How can a small protein cover a greasy patch of beta sheet while satisfying the exposed backbone and charged side chains around it? That is the problem posed by this site on PhnG, a phosphonate metabolism protein from Thermodesulfobacteriota. The structures here are modeled, so every effect on binding is a prediction rather than a measurement.

Target sequence: MTQISTEHRQHWMNILARTPFAAIETAWATLPEQPEYTFLRQPETGLVMVQARTNGSGNAFSMGEITLTRCAVNINGTVGHAYIAGRDKKHAELAAVFDGLLQQPAYNDQLSKSVIEPMEKALTQKQQTKAEHVASTKVDFFTMVRGED

Starting 78-residue minibinder: DFDFEFDEDEVTFDDLRLFLSELADILRDLLRGIPPNLTLELRIRFIDENGRVSDYIARFYRSSDGKIRFELVRVRRR

This is the structural model for those sequences.
């Protein structure tokens, strides 16, 4: 029995969002089986306006805009979600599919080892060789750390 | 306007909160050089294929312990 923590899920969602679509597509195509899934929410692209304000006083000033694409699927009775920076609807779809599968005990260990870990290693190597970061208009899809409570 | 929207599904809202929690970590680097009294507002809009609009506001701020915190609000429109 595997209890998936929020931190574990945030981790693979971050990896799937930051991995180039070509690698995600290849990982999907090489699975021994590709389970059927249905859409709970078709891929849709939204707009995020980023504004800054000092403690709610005065006028807000724009810091920029990013596009964000989301998708939700039902796969084997589990809901998978993805939020991807940009407009790549197929990226969001397959990321949501992998999120749904990774939440299932039957798939978690295998996909963590065969899909997520290789993707993470590739991302780490790229970070060591370049300094591209959040400030670009094509923002990395990332995991938020929240101080709740 | 939005009374019959199912985008209020608690599961969908919780997944957006997960995404926004990860955004806070990256925004911490962006906010490091600005006063801790600064709040970032993200106005988020999705439009589905039927033209249905979903609006959210996320407010990010840096607390005194250096953590980025946020509050997510679903916007109800008329």

Initially, the binder's second strand pairs with a target strand and lays leucines against target Val48, Val50 and Ala52, while its helix reaches target His81 and Tyr83. Each round edits the parent sequence, meaning the best binder so far, and is judged against it.

Problem. Should N37D be carried forward?

Solution. No; it is predicted to undermine binding. Binder loop residue Asn37 packs against target Asn55 and shares a backbone hydrogen bond with it. Aspartate keeps both and adds another hydrogen bond, but the pose shifts. The contacts don't explain the loss.

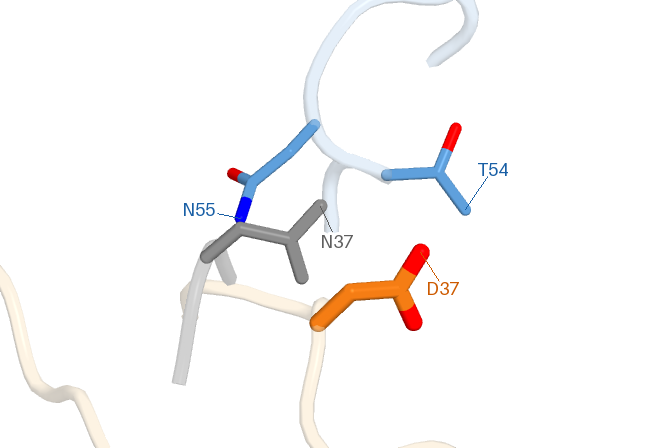
N37D beside target Thr54 and Asn55, with the old side chain gray, the new one orange and target residues blue. Each close-up shows one of several predicted models, with close polar atoms joined by dashes; some don't hold up in repeat predictions, and the text doesn't count them.

Problem. Claim: the I44Q+F70Q variant and the parent sequence bind about equally. True or false?

Solution. False; the variant is predicted to bind worse. On the binder's second strand, Ile44 rests against target Val48, which glutamine only grazes. On the fourth, Gln70 forms hydrogen bonds with target Phe142, Thr143 and Met144, where Phe70 had no steady partner. The pose moves, and binder Phe46 leaves target Tyr83. The new bonds may not repay the lost nonpolar packing.

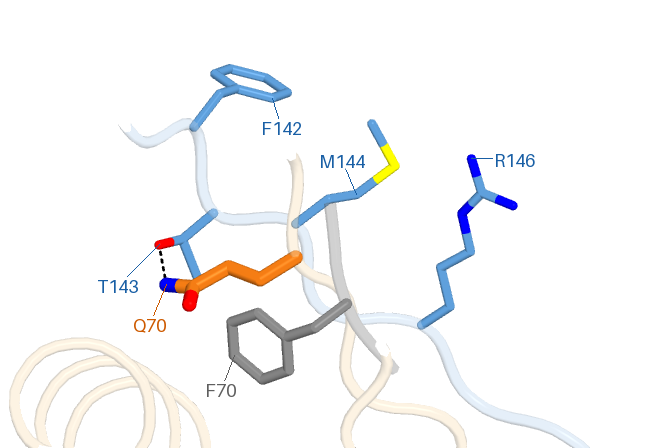
F70Q with target Phe142, Thr143, Met144 and Arg146.

Problem. Does R17Y+I26W improve binding, or is it a liability?

Solution. Neither; it is predicted to be about neutral. In the binder's helix, Arg17 brushes target Met144 and Ile26 has no lasting contact. In a shifted pose, Tyr17 lies against target Gln10 and Trp26 against Val50 and Ile66. The rings find surface to cover without evident benefit, so the parent sequence stays.

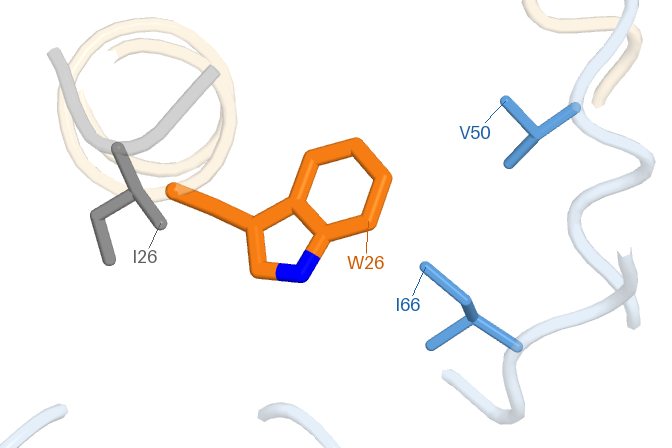
I26W with target Val50 and Ile66, the old binder laid onto the new pose.

Problem. Would L20K+E22D disrupt binding?

Solution. Yes, severely, according to the prediction. Neither binder helix residue has a steady target contact beforehand, and the variant cannot be placed reliably, so there are no new contacts to read. Lysine may disturb the binder's nonpolar core, and aspartate suits a helix less well than glutamate, but both explanations are conjecture.

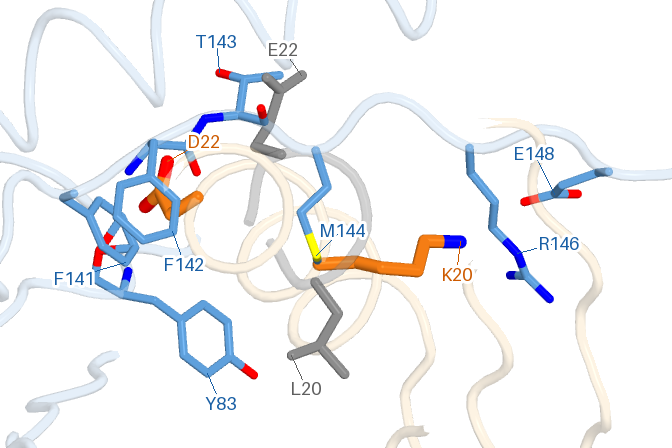
L20K+E22D laid onto the earlier pose, near target Tyr83, Phe141 and Met144.

Problem. Should D25N be carried forward?

Solution. Yes; it is predicted to boost binding, and it enters the parent sequence. Asp25, in the binder's helix, has no steady partner, and asparagine only skims target Asn14. The pose shifts, however: binder Glu22 hydrogen-bonds to the Asn14 backbone, and binder Ile68 and Phe70 meet target Val139 and Phe141, although Phe46 leaves target Tyr83. Removing the charge may let the helix settle more comfortably.

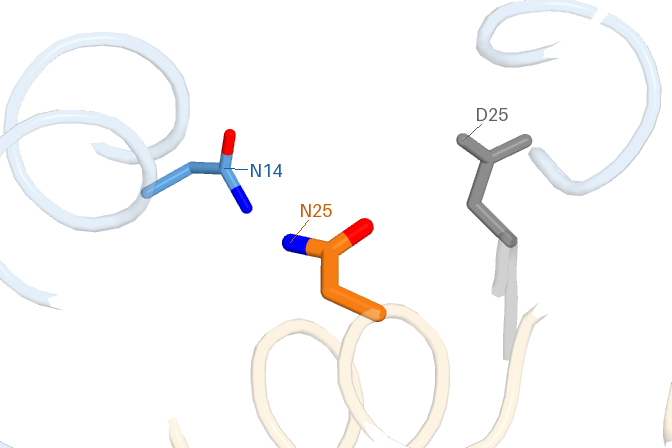
D25N with target Asn14, the old binder laid onto the new pose.

Problem. Claim: the F46L+I68L+R74I variant and the parent sequence bind about equally. True or false?

Solution. False; predicted binding is far worse. Binder strand residue Phe46 spreads across target Glu44, Thr45, Gly46, Leu68 and Arg70, whereas leucine keeps only Gly46 and Arg70. On the binder's fourth strand, Leu68 loses isoleucine's contact with target Val139, and position 74 stays unengaged. Binder Lys67 also loses its salt bridge to target Asp140. Reduced coverage is a plausible cause, though no edit is isolated.

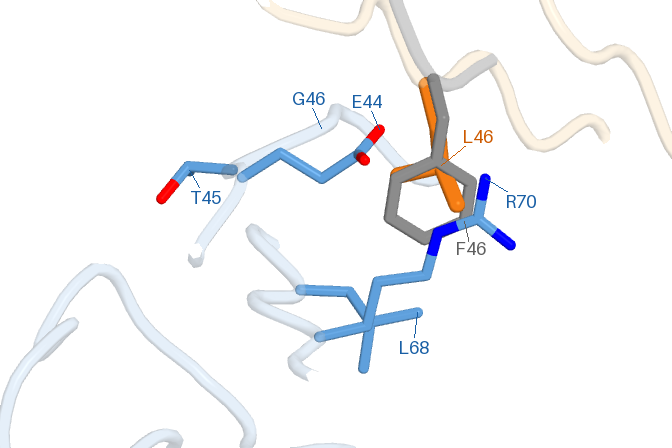
F46L with target Glu44, Thr45, Gly46, Leu68 and Arg70.

Problem. Does D15E+L42V+V73I improve binding, or is it a liability?

Solution. It improves predicted binding, and all three edits join the parent sequence. In the binder's helix, Glu15 still packs on target His81 but gives up aspartate's hydrogen bond. On the strands, Val42 keeps target Val50 and loses Val48, while position 73 makes no steady contact either way. Fewer contacts don't explain a gain. Glutamate's preference for helices and valine's for strands might contribute.

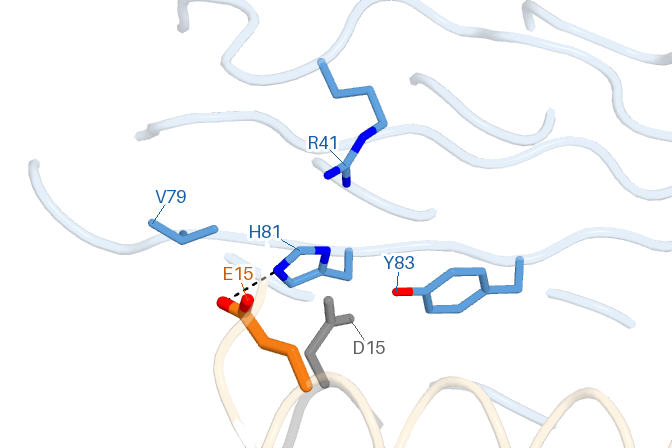
D15E with target Arg41, Val79, His81 and Tyr83.

Problem. Would L18A+N25D+I47V disrupt binding?

Solution. Yes; the predicted loss is large. Binder helix residue Leu18 covers target Arg9, Gln10 and Met13, but alanine reaches only Met13. Asp25 loses the light touch on target Asn14, and as the pose shifts, binder Ser21 and Glu22 lose their hold on the same target helix. On the binder's second strand, Val47 trades isoleucine's faint contact with target Glu44 for a backbone hydrogen bond to Leu47. Weaker helix-to-helix packing is the likely cost.

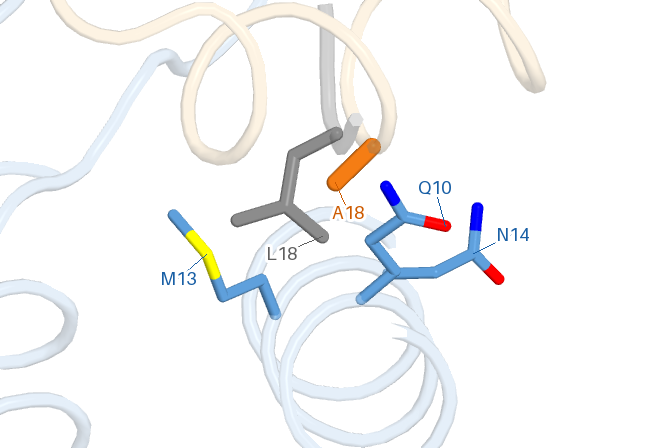
L18A with target Gln10, Met13 and Asn14, the old binder laid onto the new pose.

Problem. Should L20I+R28Y+R32W be carried forward?

Solution. No; it is expected to weaken binding. Binder positions 20 and 28 lie in the helix and 32 in the following loop. None holds the target before or after, so the contacts offer no explanation. Replacing arginines with aromatic rings adds greasy surface that finds no target partner here.

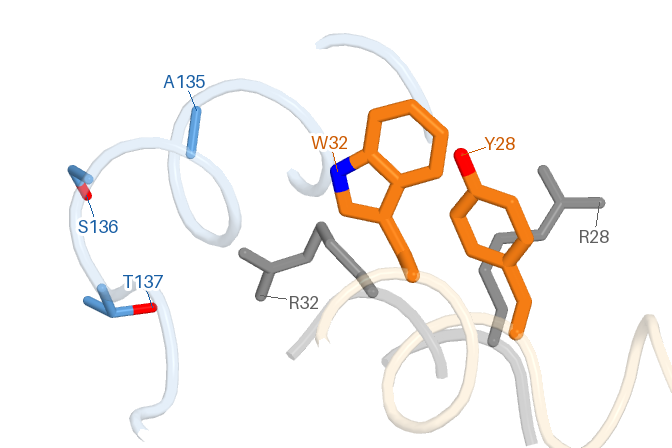
R28Y+R32W near target Ala135, Ser136 and Thr137.

Problem. Claim: the R74V variant and the parent sequence bind about equally. True or false?

Solution. True, as modeled. Neither arginine nor valine at this position on the binder's fourth strand engages the target in this pose, which probably explains the tolerance. The parent sequence keeps Arg74.

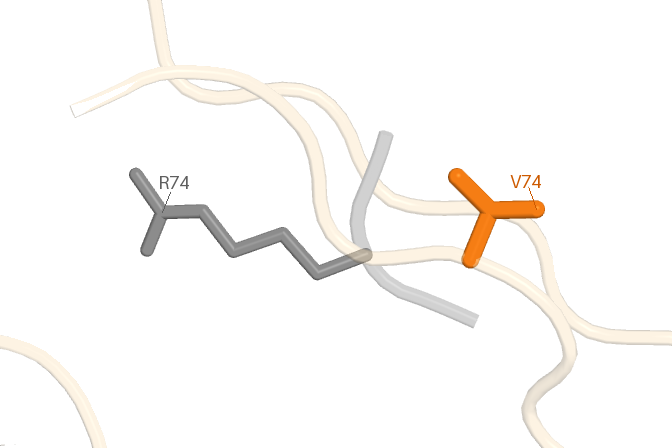
R74V, with no target residue close enough to draw.

Problem. Does N37P+I68M improve binding, or is it a liability?

Solution. It is predicted to be a serious liability. Proline in the binder's loop preserves the backbone hydrogen bond with target Asn55. On the fourth strand, Ile68 now has no steady target contact, and methionine finds none. The contacts leave the drop unexplained, though proline could strain the loop. Both replacements of Asn37 have accompanied losses.

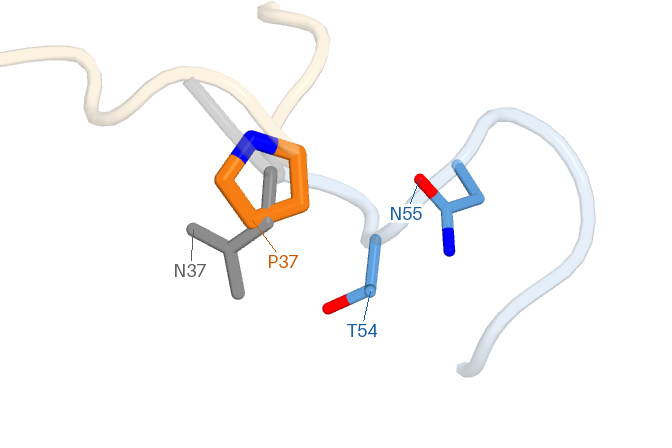
N37P with target Thr54 and Asn55.

Problem. Would F6L+F19V+R43T disrupt binding?

Solution. Yes; predicted binding declines. Binder helix residue Phe19 spans target Leu68 and Tyr83, while valine reaches only Tyr83. On the strands, Leu6 grazes target Val145 where phenylalanine had no partner, and Thr43 adds packing to the existing backbone bond with target Met49. Binder Leu23 and Leu27 also gain target Val48 and Val50. Losing the aromatic rings may outweigh these gains, at the interface or within the binder.

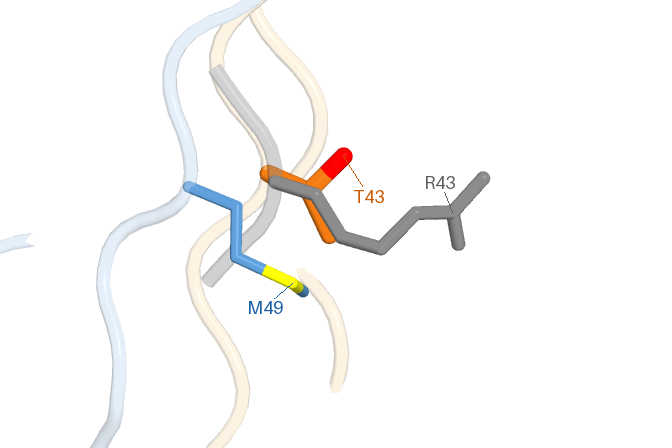
R43T with target Met49.

Problem. Should F4T+L18N be carried forward?

Solution. No; it seems to undermine binding in the model. Position 4, on the binder's first strand, is unengaged either way. In the helix, Asn18 keeps target Met13 but swaps leucine's packing on Arg9 and Gln10 for a hydrogen bond to Gln10. Binder Ile26 gains target Ile66. Together with the alanine variant, this suggests that position 18 needs nonpolar bulk, though neither edit is tested alone.

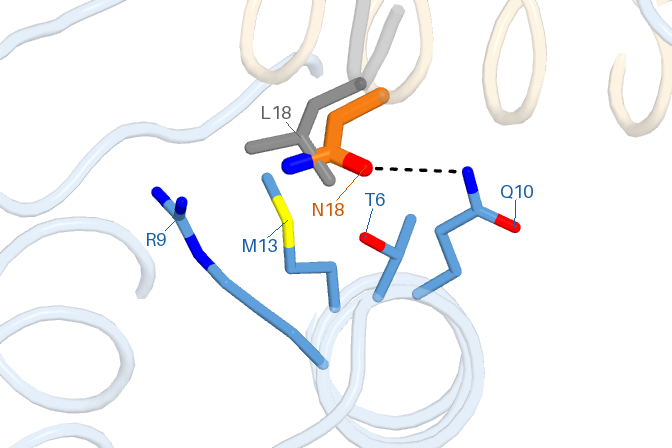
L18N with target Thr6, Arg9, Gln10 and Met13.

Problem. Claim: the E10D+N25L+L40V variant and the parent sequence bind about equally. True or false?

Solution. False; the variant is predicted to bind much worse. Binder strand residue Leu40 sits firmly on target Val50 and Ala52, whereas the shorter valine only skims them, along with Gln51 and Met63. Helix residue Leu25 presses on target Asn14 more than asparagine does, and loop residue Asp10 newly brushes target Arg41. Underfilling the nonpolar patch may be responsible, as may placing leucine against a polar amide.

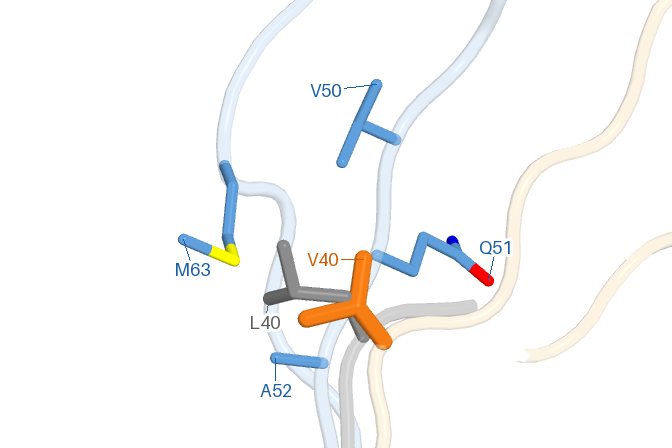
L40V with target Val50, Gln51, Ala52 and Met63.

Problem. Does E15P+L16F+E71K improve binding, or is it a liability?

Solution. It is a predicted liability. In the binder's helix, Pro15 retains the packing on target His81, and Phe16 reaches Tyr83, which leucine does not. Strand position 71 stays unengaged. The pose shifts and binder Ser21 leaves target Gln10. Proline may alter the start of the helix, and it removes a negative charge from an arginine-rich neighborhood.

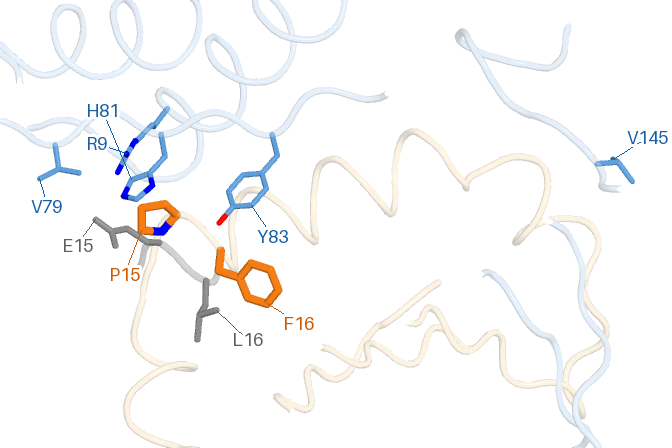
E15P+L16F with target Arg9, Val79, His81, Tyr83 and Val145.

Problem. Would E41R disrupt binding?

Solution. Yes; binding is computed to weaken. Glu41, on the binder's second strand, shares a backbone hydrogen bond with target Gln51 and a salt bridge with Arg53. Arginine preserves the backbone bond but loses the bridge, setting one positive charge near another. Because the edit comes alone, it is good evidence that charge pairing matters here.

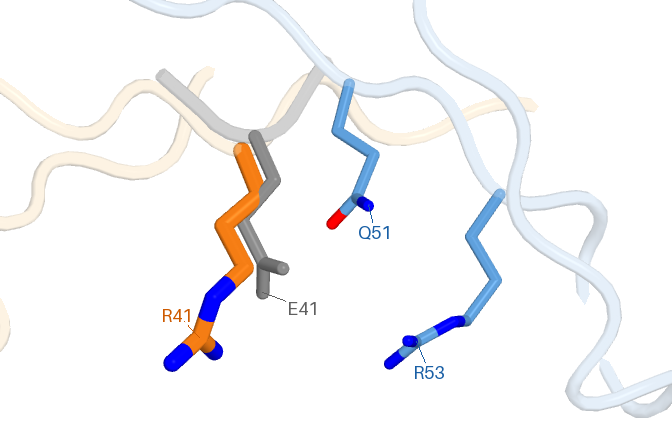
E41R with target Gln51 and Arg53.

Problem. Should I34Q+K67E be carried forward?

Solution. Yes; predicted binding rises greatly, and both edits enter the parent sequence. Neither old residue has a steady partner. Now binder loop residue Gln34 packs on target Met63, and strand residue Glu67 lies against target Lys138, whose charge should suit it.

The pose also shifts. Binder Asp3 and Phe4 reach target Val48, and Glu5 hydrogen-bonds with target Arg70, while binder Phe19, Leu38 and Arg43 lose contacts with target Leu68, Thr54 and Met49, respectively. The gain may come from this broad rearrangement, and neither edit can claim it alone.

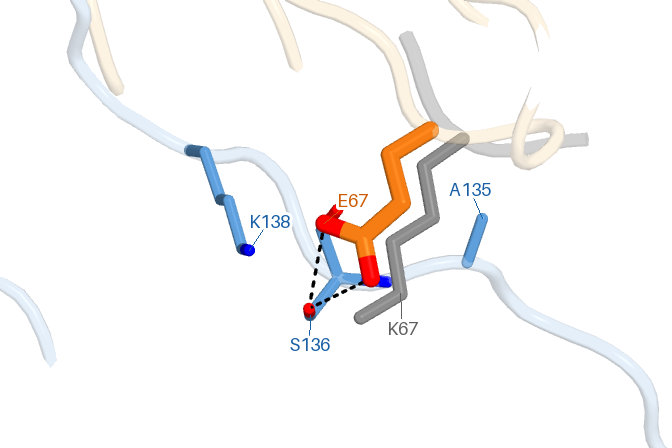
K67E with target Ala135, Ser136 and Lys138, the old binder laid onto the new pose.

Problem. Claim: the V11F+R76N variant and the parent sequence bind about equally. True or false?

Solution. False; predicted binding falls sharply. Binder loop residue Val11 lightly touches target Arg70, His81 and Tyr83, while phenylalanine packs on His81. In another loop, Asn76 loses arginine's faint contact with target Asp149. Binder Phe4 replaces Phe6 against target Arg70, and Glu15 gains His81, but Glu10 loses its packing on target Arg41 and its salt bridge to Arg70. The larger ring may crowd out that charge pairing.

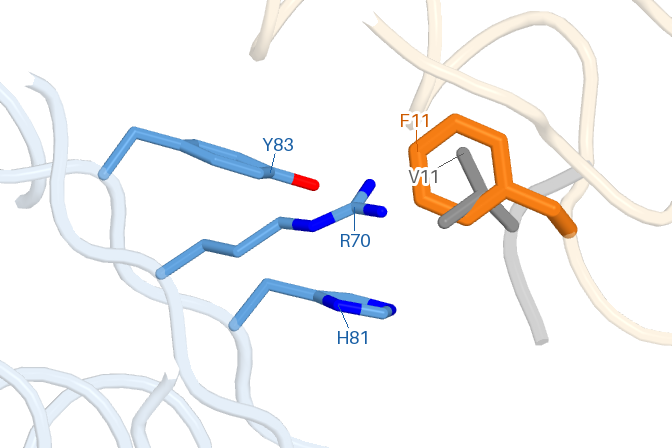
V11F with target Arg70, His81 and Tyr83.

Problem. Does R28K improve binding, or is it a liability?

Solution. Neither; it is neutral in the prediction. Binder helix residue Arg28 hydrogen-bonds to target Thr137 and the backbone of Ala135. Lysine keeps the charge but merely packs on Thr137, suggesting that those bonds add little. The parent sequence retains arginine.

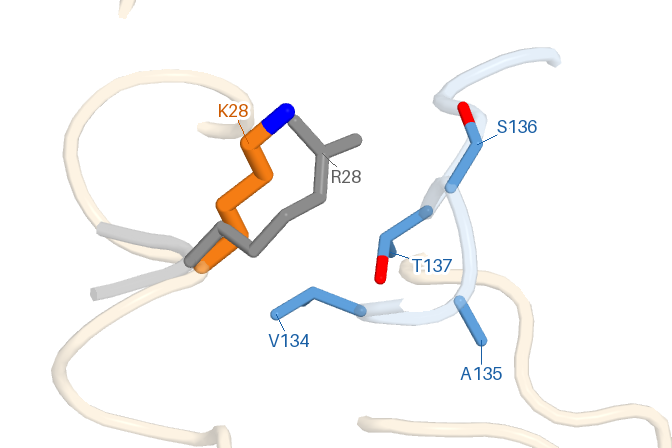
R28K with target Val134, Ala135, Ser136 and Thr137.

The best design overall carries D15E+D25N+I34Q+L42V+K67E+V73I. It is predicted to bind far better than the starting design, and its interface is modeled with confidence.

Final sequence: DFDFEFDEDEVTFDELRLFLSELANILRDLLRGQPPNLTLEVRIRFIDENGRVSDYIARFYRSSDGEIRFELIRVRRR

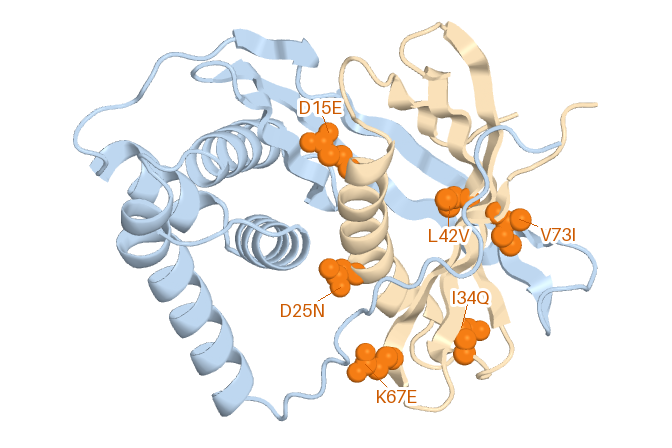
The final complex, with the target pale blue, the binder pale orange and the side chains that differ from the start as orange spheres.

The predictions favor a binder that pairs its second strand with target Gln51 through Asn55 and covers the neighboring nonpolar patch. Binder Ile26, Leu27, Leu30, Leu38 and Leu40 supply that cover over target Val50, Ala52, Met63 and Ile66. Binder Leu18 rests on the target's helix, Phe19 on Tyr83, and Phe70 on Val139 and Phe141.

Around that core, they favor acidic side chains facing basic ones: binder Glu41 at target Arg53, Glu10 at Arg41 and Arg70, Glu15 at Arg9, and Glu67 at Lys138. Neutral amides suit binder positions 25 and 37, and apparently 34. Single edits give the clearest support for Asn25, Asn37 and Glu41, while the other preferences rest on combined edits or modeled contacts.

The changes to avoid, on these predictions, are a positive charge at binder position 41 and aspartate at 25 or 37. With less certainty, they include smaller side chains at 18, 19 or 40, a bulky ring at 11, and proline at 15 or 37.